Mutating a minibinder against a STAS/SEC14 domain-containing protein

Target, a STAS/SEC14 domain-containing protein from Actinomycetes (possibly one domain of it): MLTTDAIAGTNIVTAAYSGSIGTEEMEHLRSTVQQVIDREGSVRLLTEFGDIEPGRIEPKAWIEDLRMTGILGDIEKMAVVAGAAWLQKWTELAGGLIPGEVETFDAGQRDEARDWLRS

Starting binder: DLAGSPLFLWFFGIFIEKFDDLVEKYFSEDGQPVAREFRRKFSRALRVLRRYDDSDEDDDDSDDLEEELLELLPELPELRDELMEDFVEIIESQ

Computed backbone of the complex, before any changes:
């Protein structure tokens, strides 16, 4: 399941990944992000990675994930909520290399991540 | 958890132009060839994607381009995961 939400009155989009991931869900996320960018000029992202089943991801969803590279320059802030230590360490390094701000949050810190995105 | 998953690869696209600098600073001698292979294959995937997105859905080349993407994409998460293990070890040793 990939659940996408756009927070009204903001340029914040939230994406929560768990279990199996379908192509239509990825297309919906990309379309939602693009609509916010078109309206606001930039986007703030909350990406939350739960327990994903790698063998349960549709092949074409991989292509849709790669297509997200087209919006990288429009990211103002990105919060990454994940339990994986490597992702947290990599995101800390990566945060100094992109034009936007990037922060990591532990699993279960979604509310802290959302608060940071609003600041 | 992203281990073994092709998701979030787009985030690594941020580093394509800076990847060589990162390789020397943050990866071991054993990890550097893997990092360069990841960069090469990721860059190729992006070029193929651009062509695929420019193709007509009725174009004979569209199916070939999609097939090429699906052949490249499974290798990227394996290389990423190997790099990240090397990266974490280096960072934690500092």
């Amino acid at each position: 399941m990939l659940t996408t939400d756009a927070i009204a009155g903001t340029n914040i989009v939230t994406a929560a990944y768990s279990g199996s991931i379908g192509t239509e869900e990825m297309e919906h996320l990309r379309s939602t992000v693009q609509q916010v960018i078109d309206r606001e000029g930039s986007v703030r992202l909350l990406t939350e990675f739960g327990d994903i089943e790698p063998g349960r991801i549709e092949p074409k969803a991989w292509i849709e994930d790669l297509r997200m590279t087209g919006i990288l320059g429009d990211i103002e802030k990105m919060a990454v909520v994940a339990g994986a230590a490597w992702l947290q360490k990599w995101t800390e390094l990566a945060g100094g290399l992109i034009p936007g701000e990037v922060e990591t949050f532990d699993a279960g810190q979604r509310d802290e991540a959302r608060d940071w995105l609003r600041s | 958890d992203l281990a073994g998953s092709p998701l979030f690869l787009w985030f690594f696209g941020i580093f394509i132009e800076k990847f060589d600098d990162l390789v020397e600073k943050y990866f071991s001698e054993d990890g550097q060839p893997v990092a360069r292979e990841f960069r090469r294959k990721f860059s190729r995937a992006l070029r193929v994607l651009r062509r695929y997105d420019d193709s007509d859905e009725d174009d004979d080349d569209s199916d070939d381009l999609e097939e090429e993407l699906l052949e490249l994409l499974p290798e990227l998460p394996e290389l990423r995961d190997e790099l990240m293990e090397d990266f974490v070890e280096i960072i934690e040793s500092q």

All structures and outcomes here are computed predictions, and binding was never measured.

Round 1. Problem: What does P74A, in binder helix 4, do to the starting design? Solution: Predicted affinity is higher, and this becomes the running best. Neither proline nor alanine holds a contact with the target, so contacts do not explain the gain. Alanine may suit the helix better, since proline cannot donate a backbone hydrogen bond.

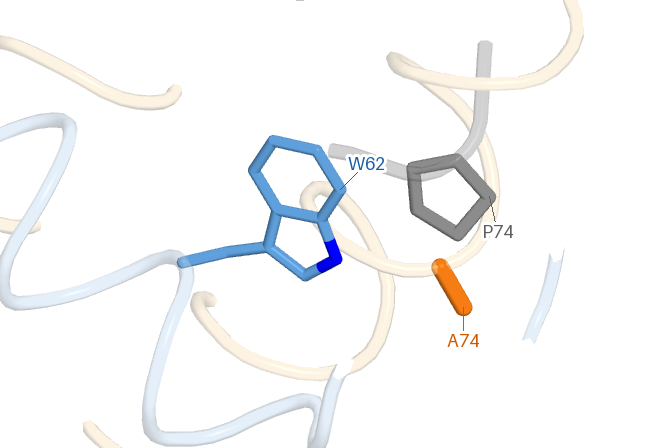
P74A with target W62, showing the old side chain in gray, the new one in orange and the target in blue. The close-ups each come from a single predicted structure, whose polar contacts are dashed; a bond that most other predictions lack is treated as absent in the text.

Round 2. Problem: How does F11M+E66D+V88L, in binder helices 1 and 4, fare? Solution: The calculation strongly disfavors it, so it is dropped. Beforehand, binder F11 lies against target M78, W90 and A94, binder E66 forms a salt bridge with target K60, and binder V88 meets target W86. Afterward the binder cannot be placed reliably, and no single mutation can be blamed.

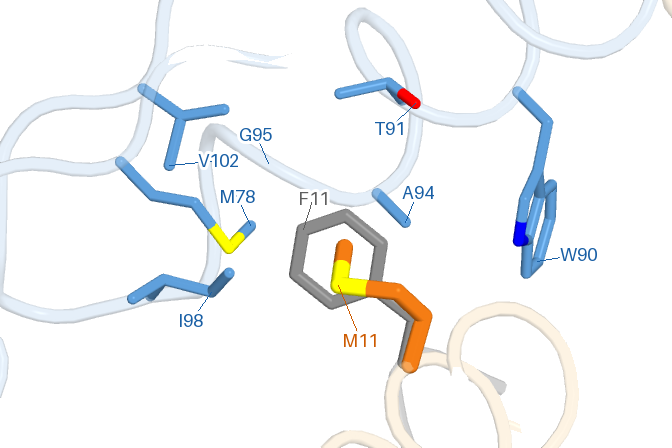
F11M with target residues including M78, W90 and A94.

Round 3. Problem: What follows from F8S+P77V, in the binder's opening loop and helix 4? Solution: The pair is predicted to stabilize the complex and is carried forward. Serine gives up the phenylalanine's contacts with target F49 and L87, while valine, like proline, rests on target W62. Binder L73 gains target L66, and binder P6 leaves target W62. Removing another helical proline may help, though neither mutation is tested alone.

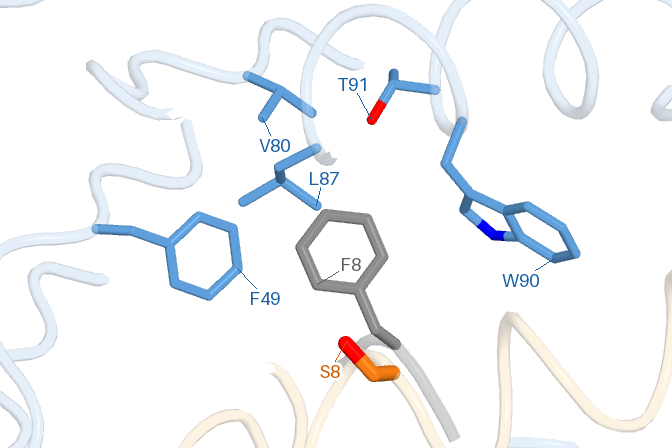
F8S with target F49, V80, L87, W90 and T91.

Round 4. Problem: How does Y26D+L69F, in binder helices 2 and 4, compare with the running best? Solution: Predicted affinity is far lower, and neither mutation stays. The tyrosine contacts target L93 and the leucine target I63, but the variant has no dependable binding position. A charge beside a nonpolar patch, or crowding by the ring, could be responsible.

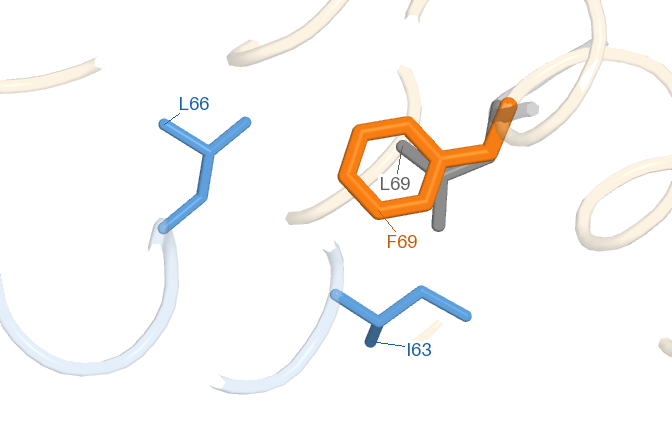
L69F with target I63 and L66.

Round 5. Problem: What is the effect of I14Y in binder helix 1? Solution: Predicted affinity is about the same, so isoleucine stays. Tyrosine keeps target L72, reaches target L97 and I98, and hydrogen-bonds to the L97 backbone. Losses elsewhere, including the hydrogen bond from binder W10 to target D65, may offset these additions.

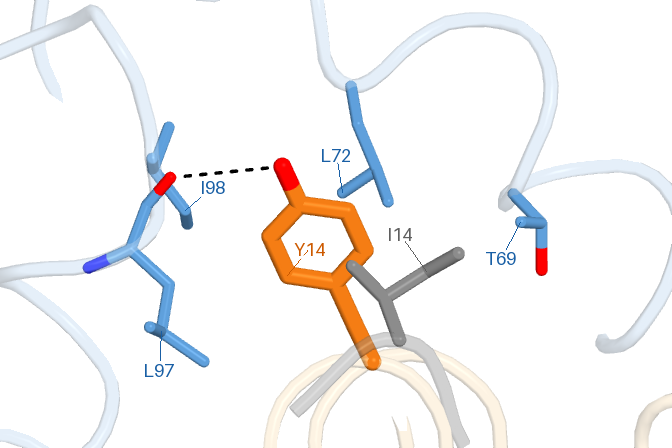
I14Y with target T69, L72, L97 and I98.

Round 6. Problem: What comes of F19G+L49Q, in a binder loop and helix 3? Solution: The variant is predicted to bind much more weakly and is discarded. Binder F19 only grazes target L93, whereas binder L49 sits against target L66 and R67. Neither replacement holds a contact, and the binder shifts position. A looser loop and a polar group at a packing site may both contribute.

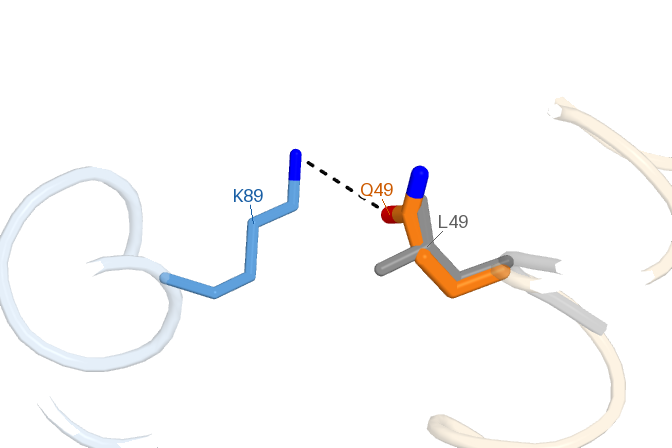
L49Q with target K89, the old binder overlaid on the new pose.

Round 7. Problem: What happens with W10H+E66W, in binder helices 1 and 4? Solution: It is predicted to destabilize the complex, and the running best stands. Histidine preserves the contacts with target D65, M68, T69 and L72, adding a backbone hydrogen bond to D65. Binder W66 trades the salt bridge to target K60 for packing against K60 and I63. The missing charge pair is a plausible, unproven cause.

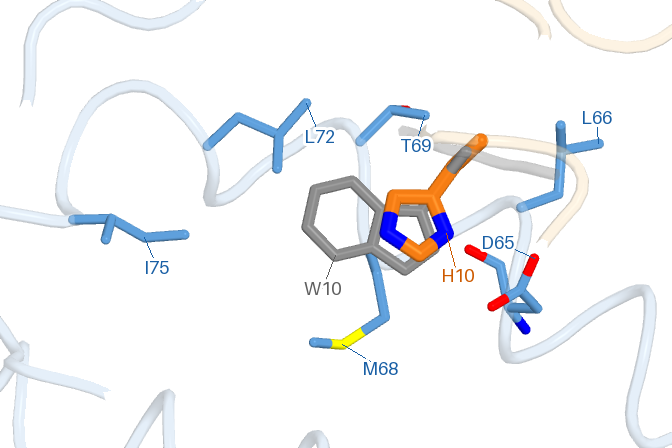
W10H with target residues including D65, M68, T69 and L72.

Round 8. Problem: How does P6V+F11N+L49V, in the binder's opening loop and helices 1 and 3, perform? Solution: Predicted affinity falls steeply, so none is kept. Binder V6 finds target W86, where proline had no lasting partner. Binder N11 exchanges packing against target A94 for a hydrogen bond to target W90, and binder V49 keeps target L66 but loses R67. Reduced nonpolar coverage may outweigh the new contacts.

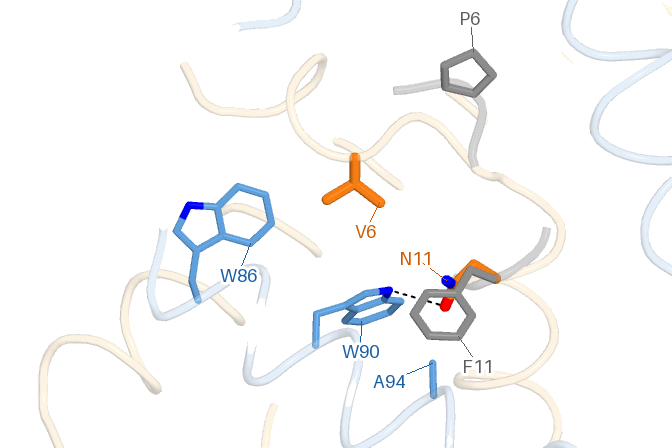
P6V and F11N with target W86, W90 and A94, the old binder overlaid on the new pose.

Round 9. Problem: What does A3M do in the binder's opening loop? Solution: The calculation has no clear preference, and alanine remains. Alanine has no persistent contact and methionine merely brushes target I52 and W86, probably burying too little surface to matter.

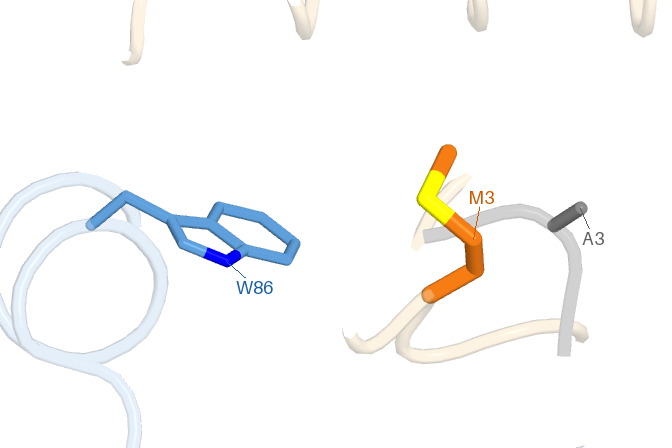
A3M with target W86, the old binder overlaid on the new pose.

Round 10. Problem: What results from L9Y+Y26T+L70N, in binder helices 1, 2 and 4? Solution: Much weaker binding is predicted, and the set is dropped. Binder position 9 switches from target W62 to D65. Threonine only skims target W90 and L93, where tyrosine rested on L93. Asparagine reduces leucine's packing against target P59, K60 and I63 to glancing contact with P59 and I63. Together these probably loosen the hydrophobic fit.

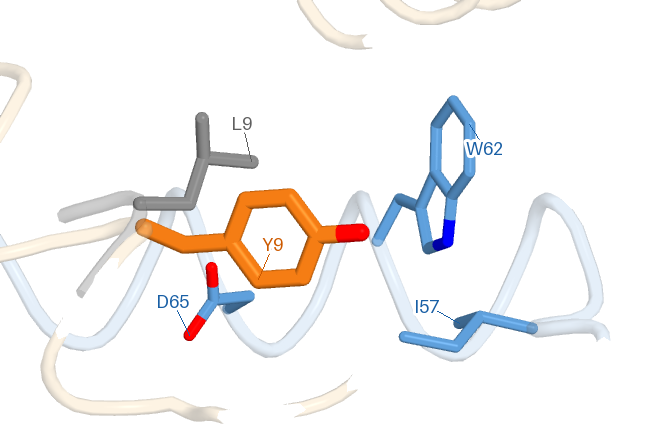
L9Y with target I57, W62 and D65.

Round 11. Problem: How does D1G, at the binder's N-terminus, fare? Solution: Predicted affinity is essentially unchanged, so aspartate stays. Neither residue engages the target steadily. Binder F27 loses target W90, suggesting that this contact matters little.

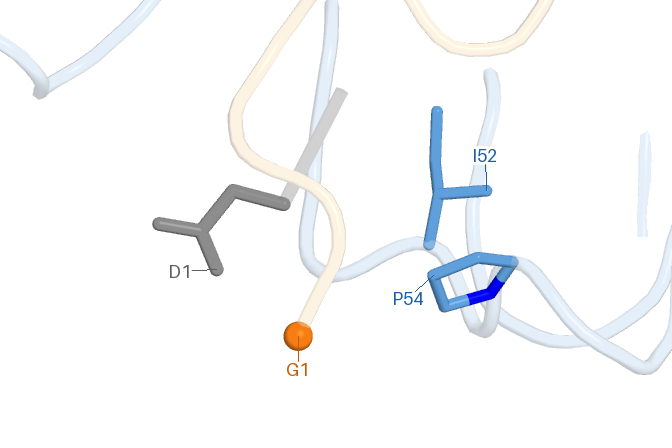
D1G with target I52 and P54, the old binder overlaid on the new pose.

Round 12. Problem: What follows from L7E+L9V+E66D, in the binder's opening loop and helices 1 and 4? Solution: It is heavily disfavored by the calculation and set aside. In the running best, binder L7 has no stable contact, binder L9 meets target W62, and binder E66 pairs with target K60. The variant's placement is uncertain, as in round 2, which shares E66D. Aspartate may be too short for the salt bridge, but other mutations accompany it both times.

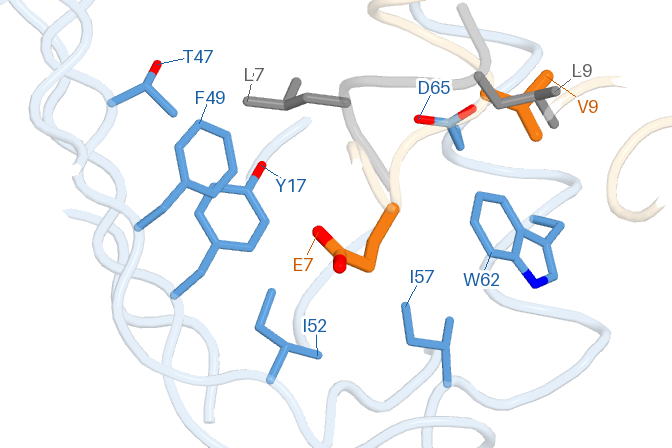
L7E and L9V with target residues including I52, W62 and D65, the variant overlaid on the earlier pose.

Round 13. Problem: What is the effect of F11I+L46Y, in binder helices 1 and 3? Solution: Predicted affinity is lower, and neither is retained. Isoleucine only brushes target W90 and A94, whereas phenylalanine sits against A94. Tyrosine keeps leucine's contacts with target L66 and T69, but binder W10 loses its hydrogen bond to target D65. Shorter reach at binder position 11 or extra bulk at 46 could explain the decline.

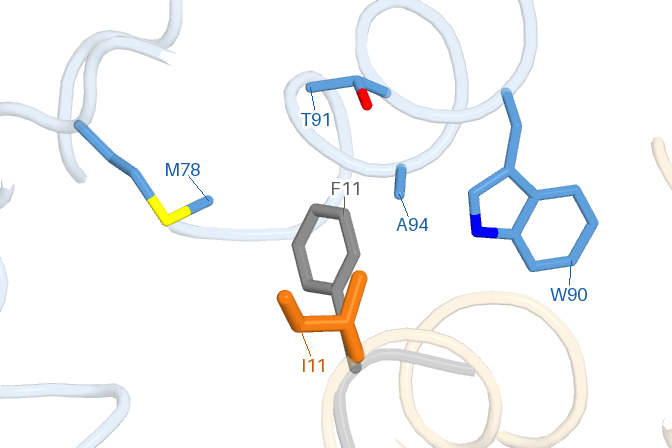
F11I with target M78, W90, T91 and A94.

Round 14. Problem: How does G4E+W10A+M84V, in the binder's opening loop and helices 1 and 4, perform? Solution: It is predicted to bind more tightly and becomes the running best. Binder position 4 moves its faint contact from target I52 to W86. Alanine gives up tryptophan's packing against target D65 and L72, keeps M68 and T69, and makes a backbone hydrogen bond to D65. Valine retains target W86 but loses W90. Smaller side chains may let the binder settle better, though the credit cannot be divided.

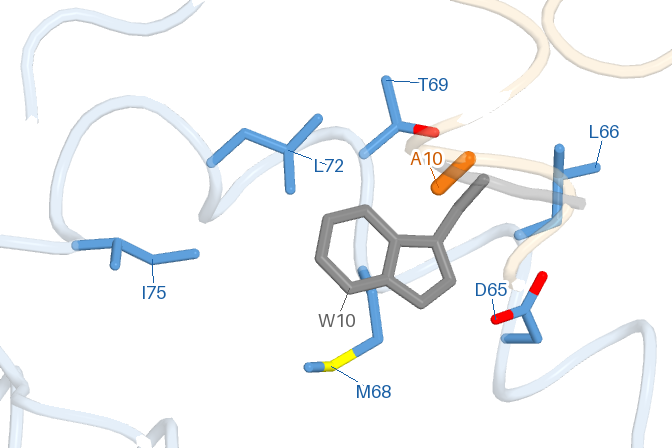
W10A with target residues including D65, M68, T69 and L72.

Round 15. Problem: What comes of L7S+F19G+Y52L, in two binder loops and helix 3? Solution: The calculation disfavors it, so the running best is unchanged. Binder L7 by now lies against target W86 and W90, and binder F19 against target L97, while their replacements make only marginal contacts. Binder position 52 loses a light touch on target R67, and binder A10 loses its bond to target D65. Stripping nonpolar side chains from the loops is a likely cost.

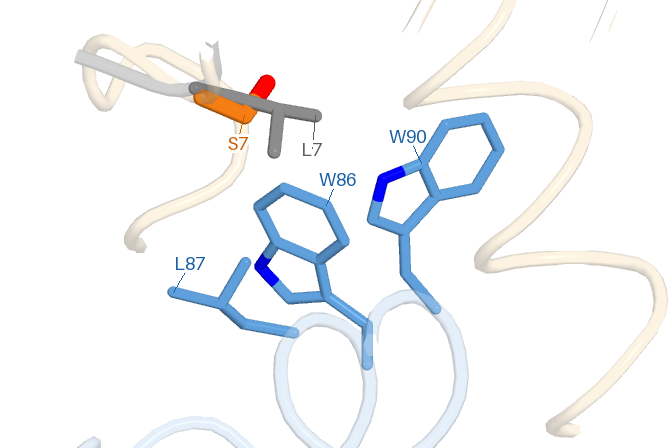
L7S with target W86, L87 and W90.

Round 16. Problem: What happens with L2P+P6A+I14Y, in the binder's opening loop and helix 1? Solution: Predicted affinity stays about level, and none is adopted. Binder position 2 grazes target E53 instead of P54, and binder A6 keeps target F49 but loses I52. Tyrosine again retains target L72 and adds packing and a hydrogen bond at target L97, without a net benefit for the variant.

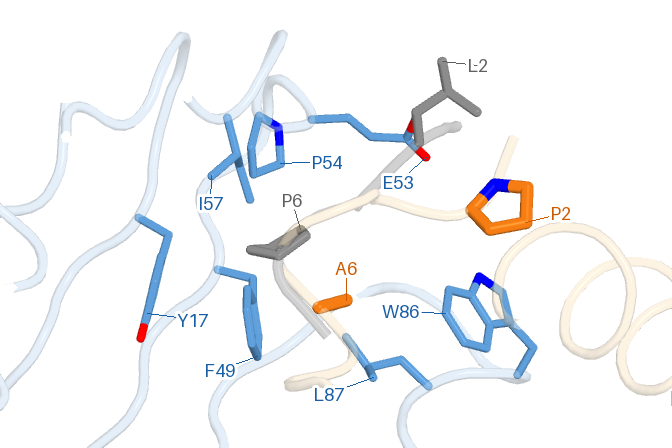
P6A and L2P with target residues including F49, E53 and P54.

The overall best is the round 14 design, G4E+F8S+W10A+P74A+P77V+M84V, with a confidently modelled interface and much higher predicted affinity than the start.

Final binder: DLAESPLSLAFFGIFIEKFDDLVEKYFSEDGQPVAREFRRKFSRALRVLRRYDDSDEDDDDSDDLEEELLELLAELVELRDELVEDFVEIIESQ

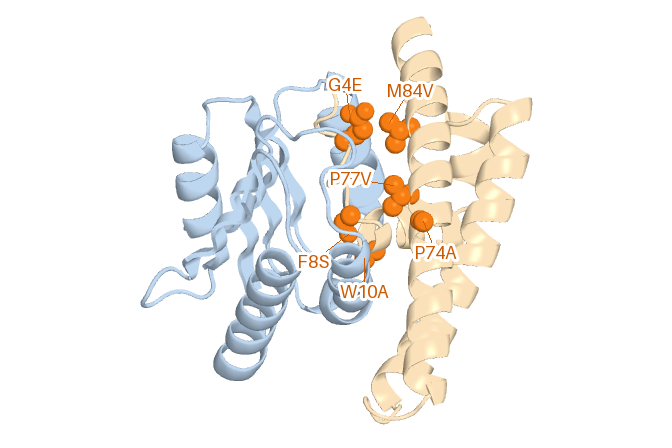
The final complex, with the target pale blue, the binder pale orange and side chains that differ from the start as orange spheres.

Against this target, the predictions favor nonpolar coverage of two helical surfaces. Binder L9, F42, L46, L49, L69, L70, L73 and V77 supply mostly aliphatic side chains around target W62, I63 and L66. Binder aromatics F11, F12, F15, F19, Y26 and F87, with L7, V84 and V88, cover the target stretch from W86 to L97. Polar anchors complete the fit: binder S8 and the backbone at 9 and 10 hydrogen-bond to target D65, while the acidic binder residues E66 and D53 pair with target K60 and R67, respectively.

The predictions also favor alanine over proline at binder position 74 and, within combinations, small residues at 8 and 10 and valine at 77 and 84. They disfavor combinations that replace binder L9, F11 or E66, or put smaller or more polar residues at 7, 19, 26, 49 or 70, although none of those mutations is tested alone.